# An antibody Fv against kinesin light chain

The target was kinesin light chain from Omphalotaceae: MLEEEVLLLRKQVIGEQHPNTLTSINNLAMTYHHRGKLEEAEKLGEEVVLLCKQAIGEHHPKTLTSMNNLASIYHTCGKLQEANQLKKQLLLLST

The starting Fv, numbered sequentially along each chain, was: VH: EVQLVQSGAEVKKPGESLKISCKGSGYGFTLLLIHWVRQAPGQRLEWMGSIRSLGSRTAYNQKFKDRFVFSLDTSVSTAYLQISSLKAEDTAVYYCAREGLLTMQYWGQGTTVTVSS VL: DIQMTQSPSSVSASVGDRVTITCSASQGVDRYVNWYQQKPGKAPKLLIYHASSLQSGVPSRFSGSGSGTDFTLTISSLQPEDFATYYCQYSYGFRVTFGGGTKLEIK

A model of the two together, with the target as the first chain:
């Protein structure tokens, strides 16, 4: 609830692609993950990884964090192939 | 700001095909869900489905799994709705909308399609 | 699939009246219900999101409430510009269902 309002305010004030907006999306994805809202957590987690890669690059620490969080979401959703694929990609990018 | 601009009105005959475009603005337009919504004259809004570029995630309302195809061209920030084998019952206004947060926050102006002999 | 049943299908009211429109889900939908206003010949406009949150730029006379299966949209003091059709919508993940709509006519 509060995180959702913060995200919408940040989108309005500083734009959808600003790093702080991207952080808000990632935090909300993990909040949905924690609350068991797995379909939405997956949707947001996928969106933030791609937005981060485009806005700040795939090697950026925030991008790597978003990828790790998405892997955790996939794992909880039982999408083990997707989780493993992402973990392999994360290892390659973390050098 | 996010703006969605749809292609112009179409007048078609039964059996023909058409392709409606929905051009968006803003960074990553096709990364978020683009919804298609139909409204026949005097009728309710009907969700047709949605699409985004990630994993070619496409969801169709079962009513629209035949003859209706969603696609994207990410290089020009455009979503498309293709309707084949048009029928008179396809006469409607077709809207695109970009998802906000579990909402349809931004809407195109609508594309009026008339199918008649 | 989740069904959204909206009532009434139409209502006539006077400027200044309080108007309440309801929407019932066939299953529990938490708070993932939105409300839209559509004026003739125009695209729908988001009014209320997630049951009770007011979209930016929407007048405060509009309010929403509910969770689970029963939801309401209230206009506290009807204005002439509120003539429109109103739709509730369930939206979660990759699934969307609209209600049948309520046409609000000004007497």
């Amino acid at each position: 609830m509060l995180e959702e309002e913060v995200l919408l305010l940040r989108k309005q004030v500083i734009g959808e692609q600003h790093p702080n907006t991207l952080t808000s999306i990632n935090n909300l994805a993990m909040t949905y993950h924690h609350r068991g809202k797995l379909e939405e957590a997956e949707k947001l987690g996928e969106e933030v990884v791609l937005l981060c890669k485009q806005a700040i690059g795939e090697h950026h620490p925030k991008t790597l964090t978003s990828m790790n969080n998405l892997a955790s979401i996939y794992h909880t959703c039982g999408k083990l192939q997707e989780a493993n694929q992402l973990k392999k990609q994360l290892l390659l990018l973390s050098t | 700001e996010v703006q969605l601009v749809q292609s112009g009105a179409e007048v078609k005959k039964p059996g023909e095909s058409l392709k409606i475009s929905c051009k968006g603005s803003g960074y990553g337009f096709t990364l978020l869900l683009i919804h298609w919504v139909r409204q026949a004259p005097g009728q309710r809004l009907e969700w047709m489905g949605s699409i985004r570029s990630l994993g070619s995630r496409t969801a169709y309302n079962q009513k629209f799994k035949d003859r209706f195809v969603f696609s994207l061209d990410t290089s020009v920030s455009t979503a498309y709705l293709q309707i084949s084998s048009l029928k008179a019952e396809d006469t409607a206004v077709y809207y695109c909308a970009r998802e906000g947060l579990l909402t349809m926050q931004y809407w195109g102006q609508g594309t009026t399609v008339t199918v008649s002999s | 699939d989740i069904q959204m049943t909206q009532s009434p299908s139409s209502v006539s009211a006077s400027v200044g009246d309080r108007v309440t429109i309801t929407c019932s889900a066939s299953q529990g939908v938490d708070r993932y219900v939105n409300w839209y206003q559509q004026k003739p010949g125009k695209a729908p406009k988001l009014l209320i999101y997630h049951a009770s949150s007011l979209q930016s730029g929407v007048p405060s006379r509009f309010s929403g409430s509910g969770s689970g299966t029963d939801f309401t949209l209230t206009i506290s003091s009807l204005q002439p510009e509120d003539f429109a059709t109103y739709y509730c919508q369930y939206s979660y993940g990759f699934r969307v269902t609209f209600g049948g709509g309520t046409k609000l006519e000004i007497k």

All structures and binding changes here were predicted by a computational model, not measured.

## CDR-H2, CDR-H1 and CDR-L3

The first variant, heavy R57N, replaced an arginine that formed salt bridges with target Glu42 and Glu46 and lay near target Lys79. It scored far below the starting design and had no reliable pose. Asparagine is short and neutral, so the lost charge pairing probably outweighed any relief from repulsion by the lysine.

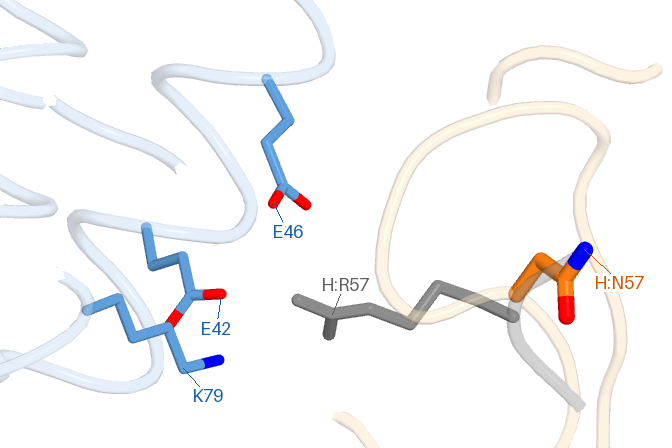
Heavy R57N, overlaid on the earlier pose near target Glu42, Glu46 and Lys79, with the old side chain gray, the new one orange and target residues blue. Here and below, any dashes link polar atoms that lie close in one sampled model; only those that persist from model to model count as bonds in the text.

Heavy Y27R came with light F94M. The tyrosine had rested on target Gln17 and Gln54 and hydrogen-bonded to the backbone of Gln54 and Ala55, while the phenylalanine lay against target Glu39 and Lys43. The pair was predicted to bind far more weakly, and its placement was uncertain. Either lost ring could have been responsible.

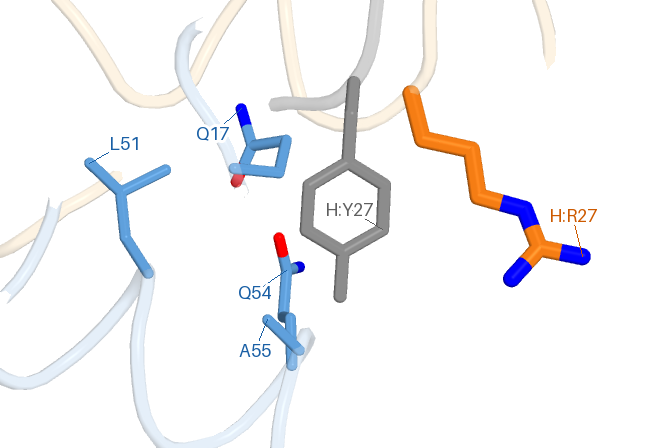
Heavy Y27R, overlaid on the earlier pose near target Gln17, Gln54 and Ala55.

Heavy L33K and light Y92W changed a leucine touching target Lys43 and a tyrosine lying across target Lys37, Glu39 and Glu40. This variant scored far below the running best, still the starting design, and the model could not place it with confidence. A lysine beside Lys43 may have been repelled, though the bulkier tryptophan could also have interfered.

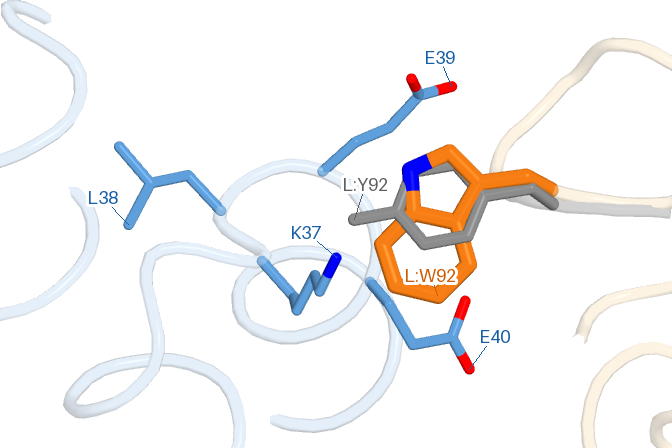
Light Y92W, overlaid on the earlier pose near target Lys37, Glu39 and Glu40.

## CDR-H3 and the light-chain loops

Heavy L102Y enlarged a CDR-H3 leucine that contacted target Glu40. Predicted binding was much weaker, with no dependable pose. The site may have lacked room for a rigid ring and its hydroxyl.

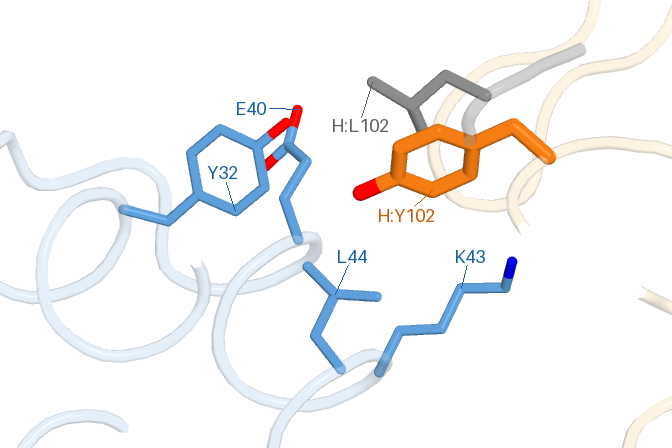
Heavy L102Y near target Tyr32, Glu40, Lys43 and Leu44.

Heavy L31H altered a leucine resting on target Leu50, and light Y92D replaced the tyrosine over target Lys37, Glu39 and Glu40. Together they scored far below the running best and left the pose unresolved. Aspartate beside glutamates invites repulsion, and histidine is a more polar partner for leucine, so both were plausible causes.

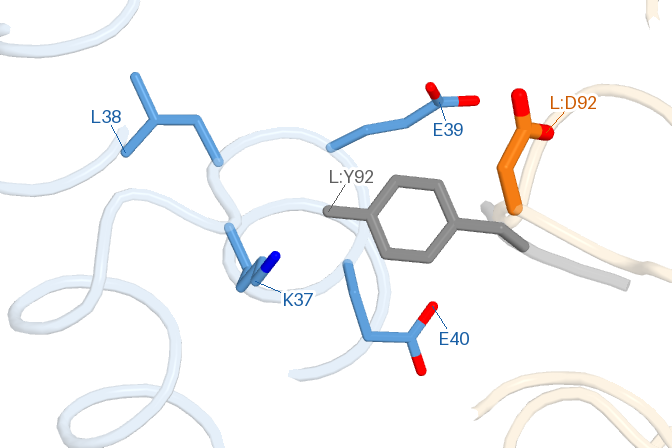
Light Y92D, overlaid on the earlier pose near target Lys37, Glu39 and Glu40.

Heavy L32Y and heavy L101I replaced leucines that touched, respectively, target Glu47 and target Glu4, Leu28 and Leu44. The variant was predicted to bind far more weakly, and no trustworthy complex emerged. Both residues remained largely hydrophobic, which suggested a problem of shape at one site or both.

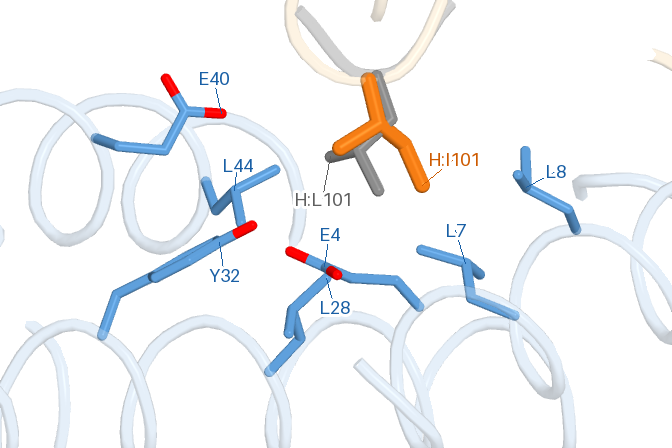
Heavy L101I, overlaid on the earlier pose near target Glu4, Leu28 and Leu44.

Light H50N changed a CDR-L2 histidine that leaned on target Glu4. It scored far below the running best, again without a reliable pose. The ring may have offered packing that asparagine could not, but so modest a contact hardly explained so large a drop.

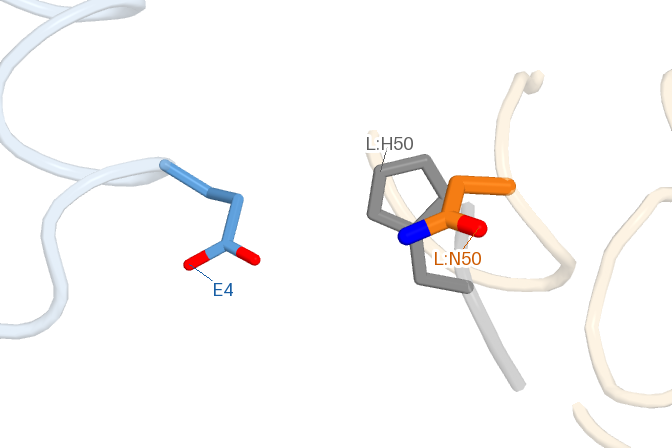
Light H50N near target Glu4.

Heavy G100L added a side chain where glycine had only grazed target Lys11, while light Y92K replaced the tyrosine over target Lys37, Glu39 and Glu40. This variant scored above the starting design and became the running best.

The pose shifted. Heavy Leu100 met target Leu8 and Lys11, heavy Leu101 gained target Leu7 and Leu8, and heavy Thr30 hydrogen-bonded to target Gln54. Light Lys92 only brushed target Glu40, although its charge may have suited that acidic patch. This comparison could not apportion the credit.

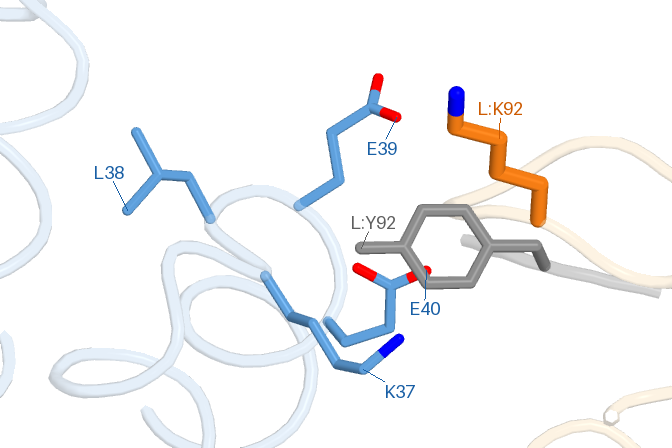
Light Y92K near target Lys37, Glu39 and Glu40.

## The surface around target Glu46 and Lys43

Heavy L54F enlarged a CDR-H2 leucine lying on target Glu46 and Leu50. It was paired with heavy T103V, at a position without steady target contact. The variant was predicted to bind more tightly, and both mutations were carried forward.

Heavy Phe54 kept the leucine's contacts and also reached target Val49, Leu70 and Tyr74, while heavy Val103 still made no lasting contact. Fuller coverage of this hydrophobic patch was the likeliest explanation, though an indirect effect of the valine remained possible.

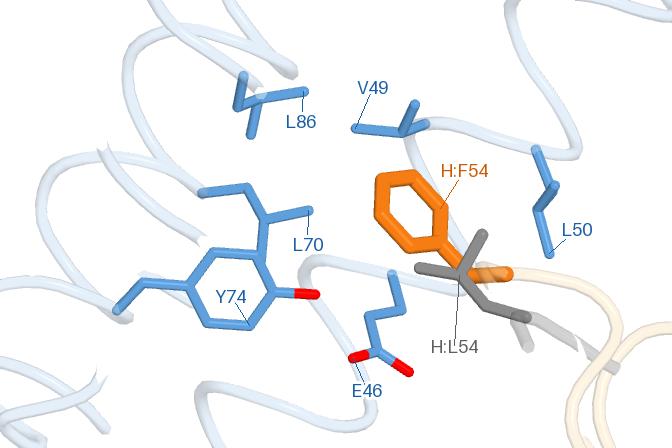
Heavy L54F near target Glu46, Val49, Leu50, Leu70 and Tyr74.

Heavy R52Y removed an arginine that now formed salt bridges with target Glu42 and Glu46. Alongside it, heavy L100K replaced the leucine now against target Lys11, Glu16 and Glu47. The score fell far below the running best, and the pose became uncertain. Losing the charge pairs probably hurt, and the new lysine may also have been repelled by target Lys11.

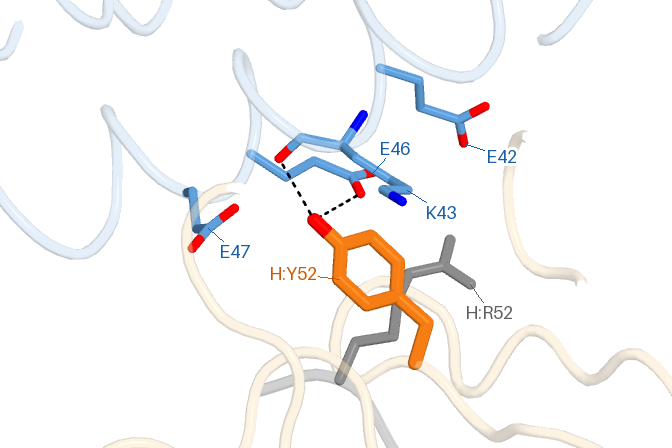
Heavy R52Y near target Glu42, Lys43, Glu46 and Glu47.

Light G93V and light F94W changed neighbours in CDR-L3. The glycine backbone had hydrogen-bonded to target Lys43, and the phenylalanine had covered target Glu42 and Lys43. This pair scored below the running best. The valine contacted target Glu39, Glu40 and Lys43 but lacked the hydrogen bond, and the tryptophan found no steady partner. Heavy Arg52 also lost target Glu42, suggesting that the added bulk disturbed the local fit.

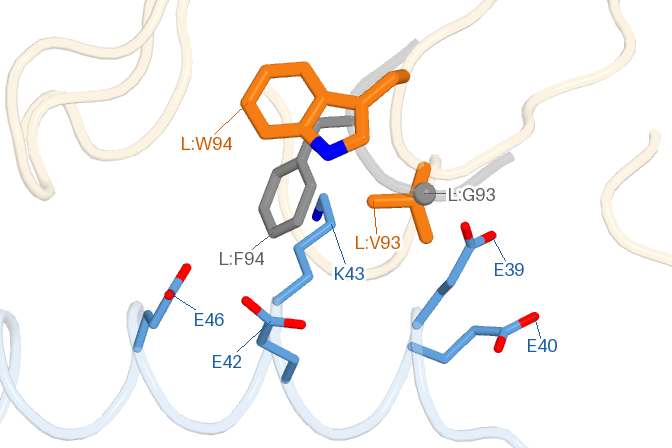
Light G93V and F94W near target Glu39, Glu40, Glu42 and Lys43.

Heavy R52H and light G93Q changed the arginine paired with target Glu42 and Glu46 and the glycine bonded to target Lys43. Binding was predicted to be far weaker, and the model settled on no convincing pose. Histidine is shorter than arginine and mostly neutral, while glutamine restricts the backbone more than glycine does, so either could have cost a polar anchor.

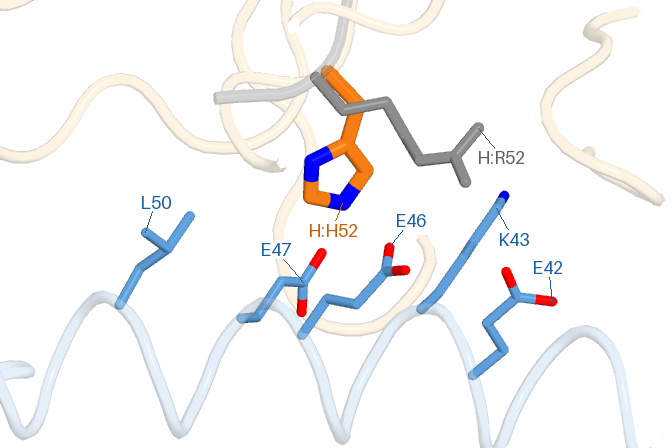
Heavy R52H near target Glu42, Lys43, Glu46 and Glu47.

## CDR-H3 and the surrounding loops

Heavy L100G restored the original glycine, removing the leucine that touched target Lys11, Glu16 and Glu47. It scored above the running best and took its place. The glycine barely reached target Glu47, but heavy Leu101 gained target Lys11 while losing Leu44, and heavy Thr30 gained target Leu51.

A more flexible loop may have let these residues settle better. The leucine was therefore unnecessary in this background, which pointed to light Y92K as the useful half of the earlier pair without proving it.

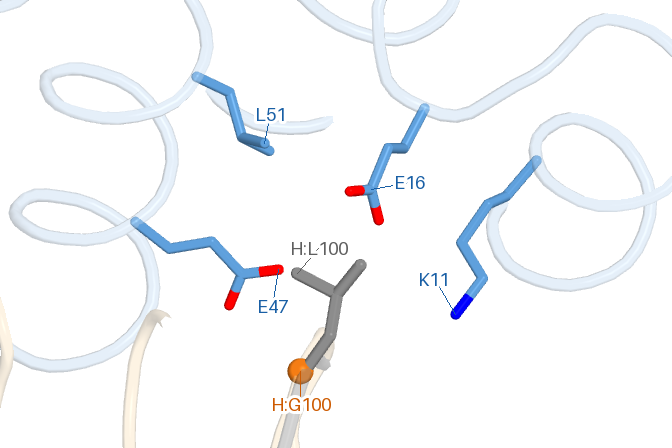
Heavy L100G near target Lys11, Glu16, Glu47 and Leu51.

Light S52R replaced a serine that skimmed target Met1, and light F94L replaced the ring on target Glu42 and Lys43. The variant was predicted to bind more weakly than the running best. Neither new side chain held a steady contact. The salt bridge from light Lys92 to target Glu39 and the hydrogen bond from heavy Arg57 to target Tyr74 also disappeared. Leucine may have been a poor substitute for the flat ring, though its effect was not isolated.

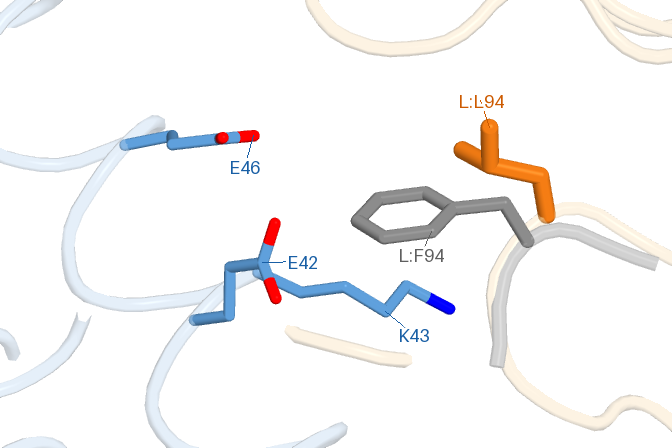
Light F94L near target Glu42, Lys43 and Glu46.

Heavy L33E changed a leucine by now in only faint contact with target Lys43, and heavy F54L withdrew the ring from target Glu46, Val49, Leu50, Leu70 and Tyr74. This variant scored far below the running best and could not be placed reliably. Leucine at heavy 54 had supported a pose before, so the extra acid facing a glutamate-rich helix may have compounded the lost packing.

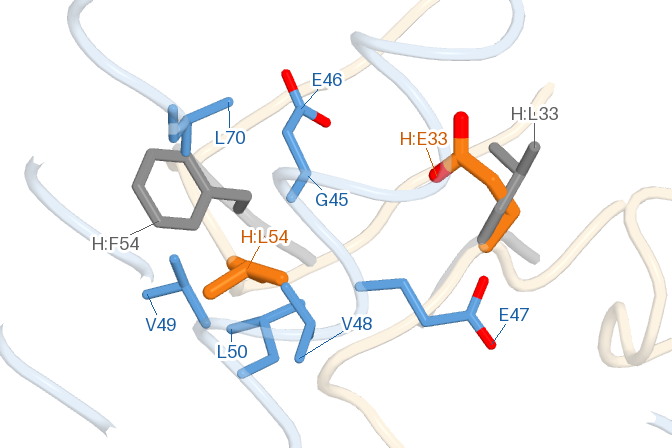
Heavy F54L and L33E, overlaid on the earlier pose near target Glu46, Glu47, Val49, Leu50 and Leu70.

Heavy R52N and heavy F54Y altered the arginine bridging target Glu42 and Glu46 and the phenylalanine on the hydrophobic patch. They scored below the running best. The asparagine kept only a hydrogen bond to target Glu46, and the tyrosine retained most of the patch but lost target Tyr74. Heavy Arg57 gained target Glu42 while giving up Tyr74 and Glu82, a rearrangement that apparently did not compensate.

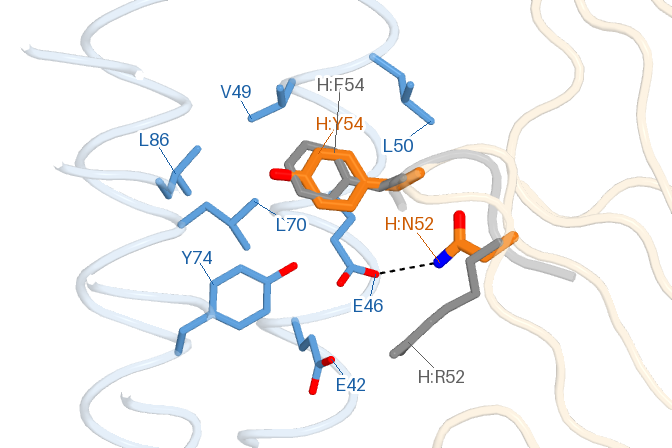
Heavy R52N and F54Y near target Glu42, Glu46, Val49, Leu50, Leu70 and Tyr74.

Heavy R98N removed a CDR-H3 arginine that formed a salt bridge with target Glu16 and sat near target Lys11. Weaker binding was predicted. The asparagine made no steady contact, and the hydrogen bond from heavy Gln105 to target Lys11 vanished. As at heavy 57, the salt bridge seemed worth the cost of a nearby like charge.

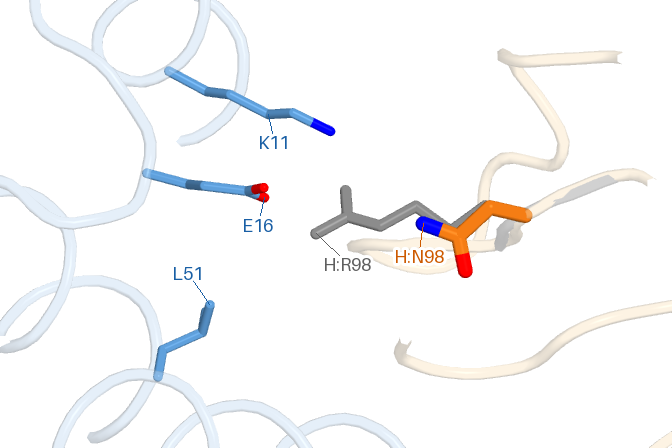
Heavy R98N near target Lys11, Glu16 and Leu51.

Light G93P and light F94I replaced the glycine bonded to target Lys43 and the ring over target Glu42 and Lys43. The pair scored far below the running best. Proline touched target Glu39, Glu40 and Lys43 without the hydrogen bond, and isoleucine only grazed Glu39. Heavy Arg52 lost target Glu42, and heavy Phe54 lost target Tyr74. A stiffened CDR-L3 lacking its ring may have unsettled the adjoining heavy-chain contacts.

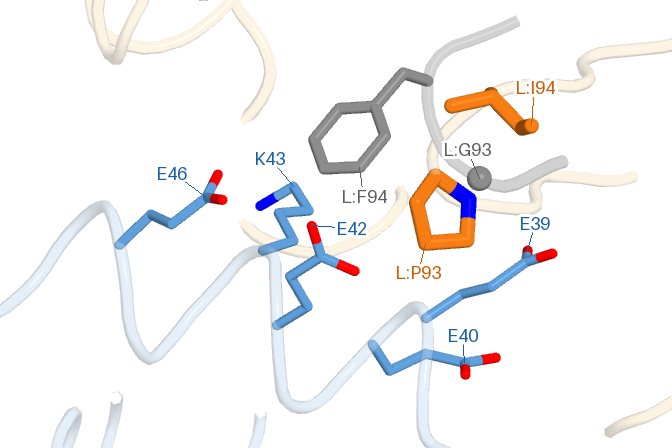
Light G93P and F94I near target Glu39, Glu40, Glu42 and Lys43.

## The whole interface

The best design overall carried heavy L54F, heavy T103V and light Y92K. It scored far above the start, with a confidently predicted interface.

Its sequence was: VH: EVQLVQSGAEVKKPGESLKISCKGSGYGFTLLLIHWVRQAPGQRLEWMGSIRSFGSRTAYNQKFKDRFVFSLDTSVSTAYLQISSLKAEDTAVYYCAREGLLVMQYWGQGTTVTVSS VL: DIQMTQSPSSVSASVGDRVTITCSASQGVDRYVNWYQQKPGKAPKLLIYHASSLQSGVPSRFSGSGSGTDFTLTISSLQPEDFATYYCQYSKGFRVTFGGGTKLEIK

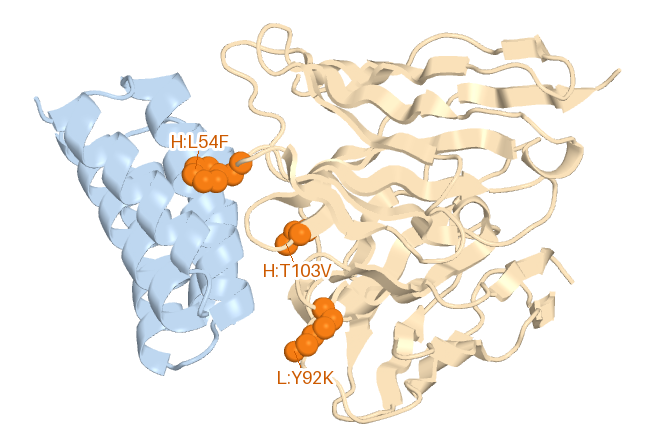
The final complex, with the target pale blue, the binder pale orange and side chains that differ from the start shown as orange spheres.

The predictions favored long, positive side chains facing the target's glutamates: heavy Arg52 at Glu42 and Glu46, heavy Arg57 at Glu46 and Glu82, heavy Arg98 at Glu16, and light Lys92 at Glu39. The evidence was clearest for heavy 57 and 98, which were each mutated alone.

They also favored closely fitted hydrophobic residues. Heavy Phe54 covered target Val49, Leu50, Leu70 and Tyr74, heavy Leu101 met target Leu7, Leu8 and Ile25, and heavy Leu102 lay on target Glu40, Lys43 and Leu44. Target Lys43 was further held by heavy Glu99, the backbone of light Gly93 and the ring of light Phe94. Glycine was preferred over leucine at heavy 100, and histidine over asparagine at light 50.

On these predictions, a designer should avoid neutralizing those heavy-chain arginines, placing tyrosine at heavy 102, or disturbing the glycine and phenylalanine of CDR-L3. New acids facing the glutamate-rich helix also looked unfavorable, although they, like the CDR-L3 changes, were tested only in combination.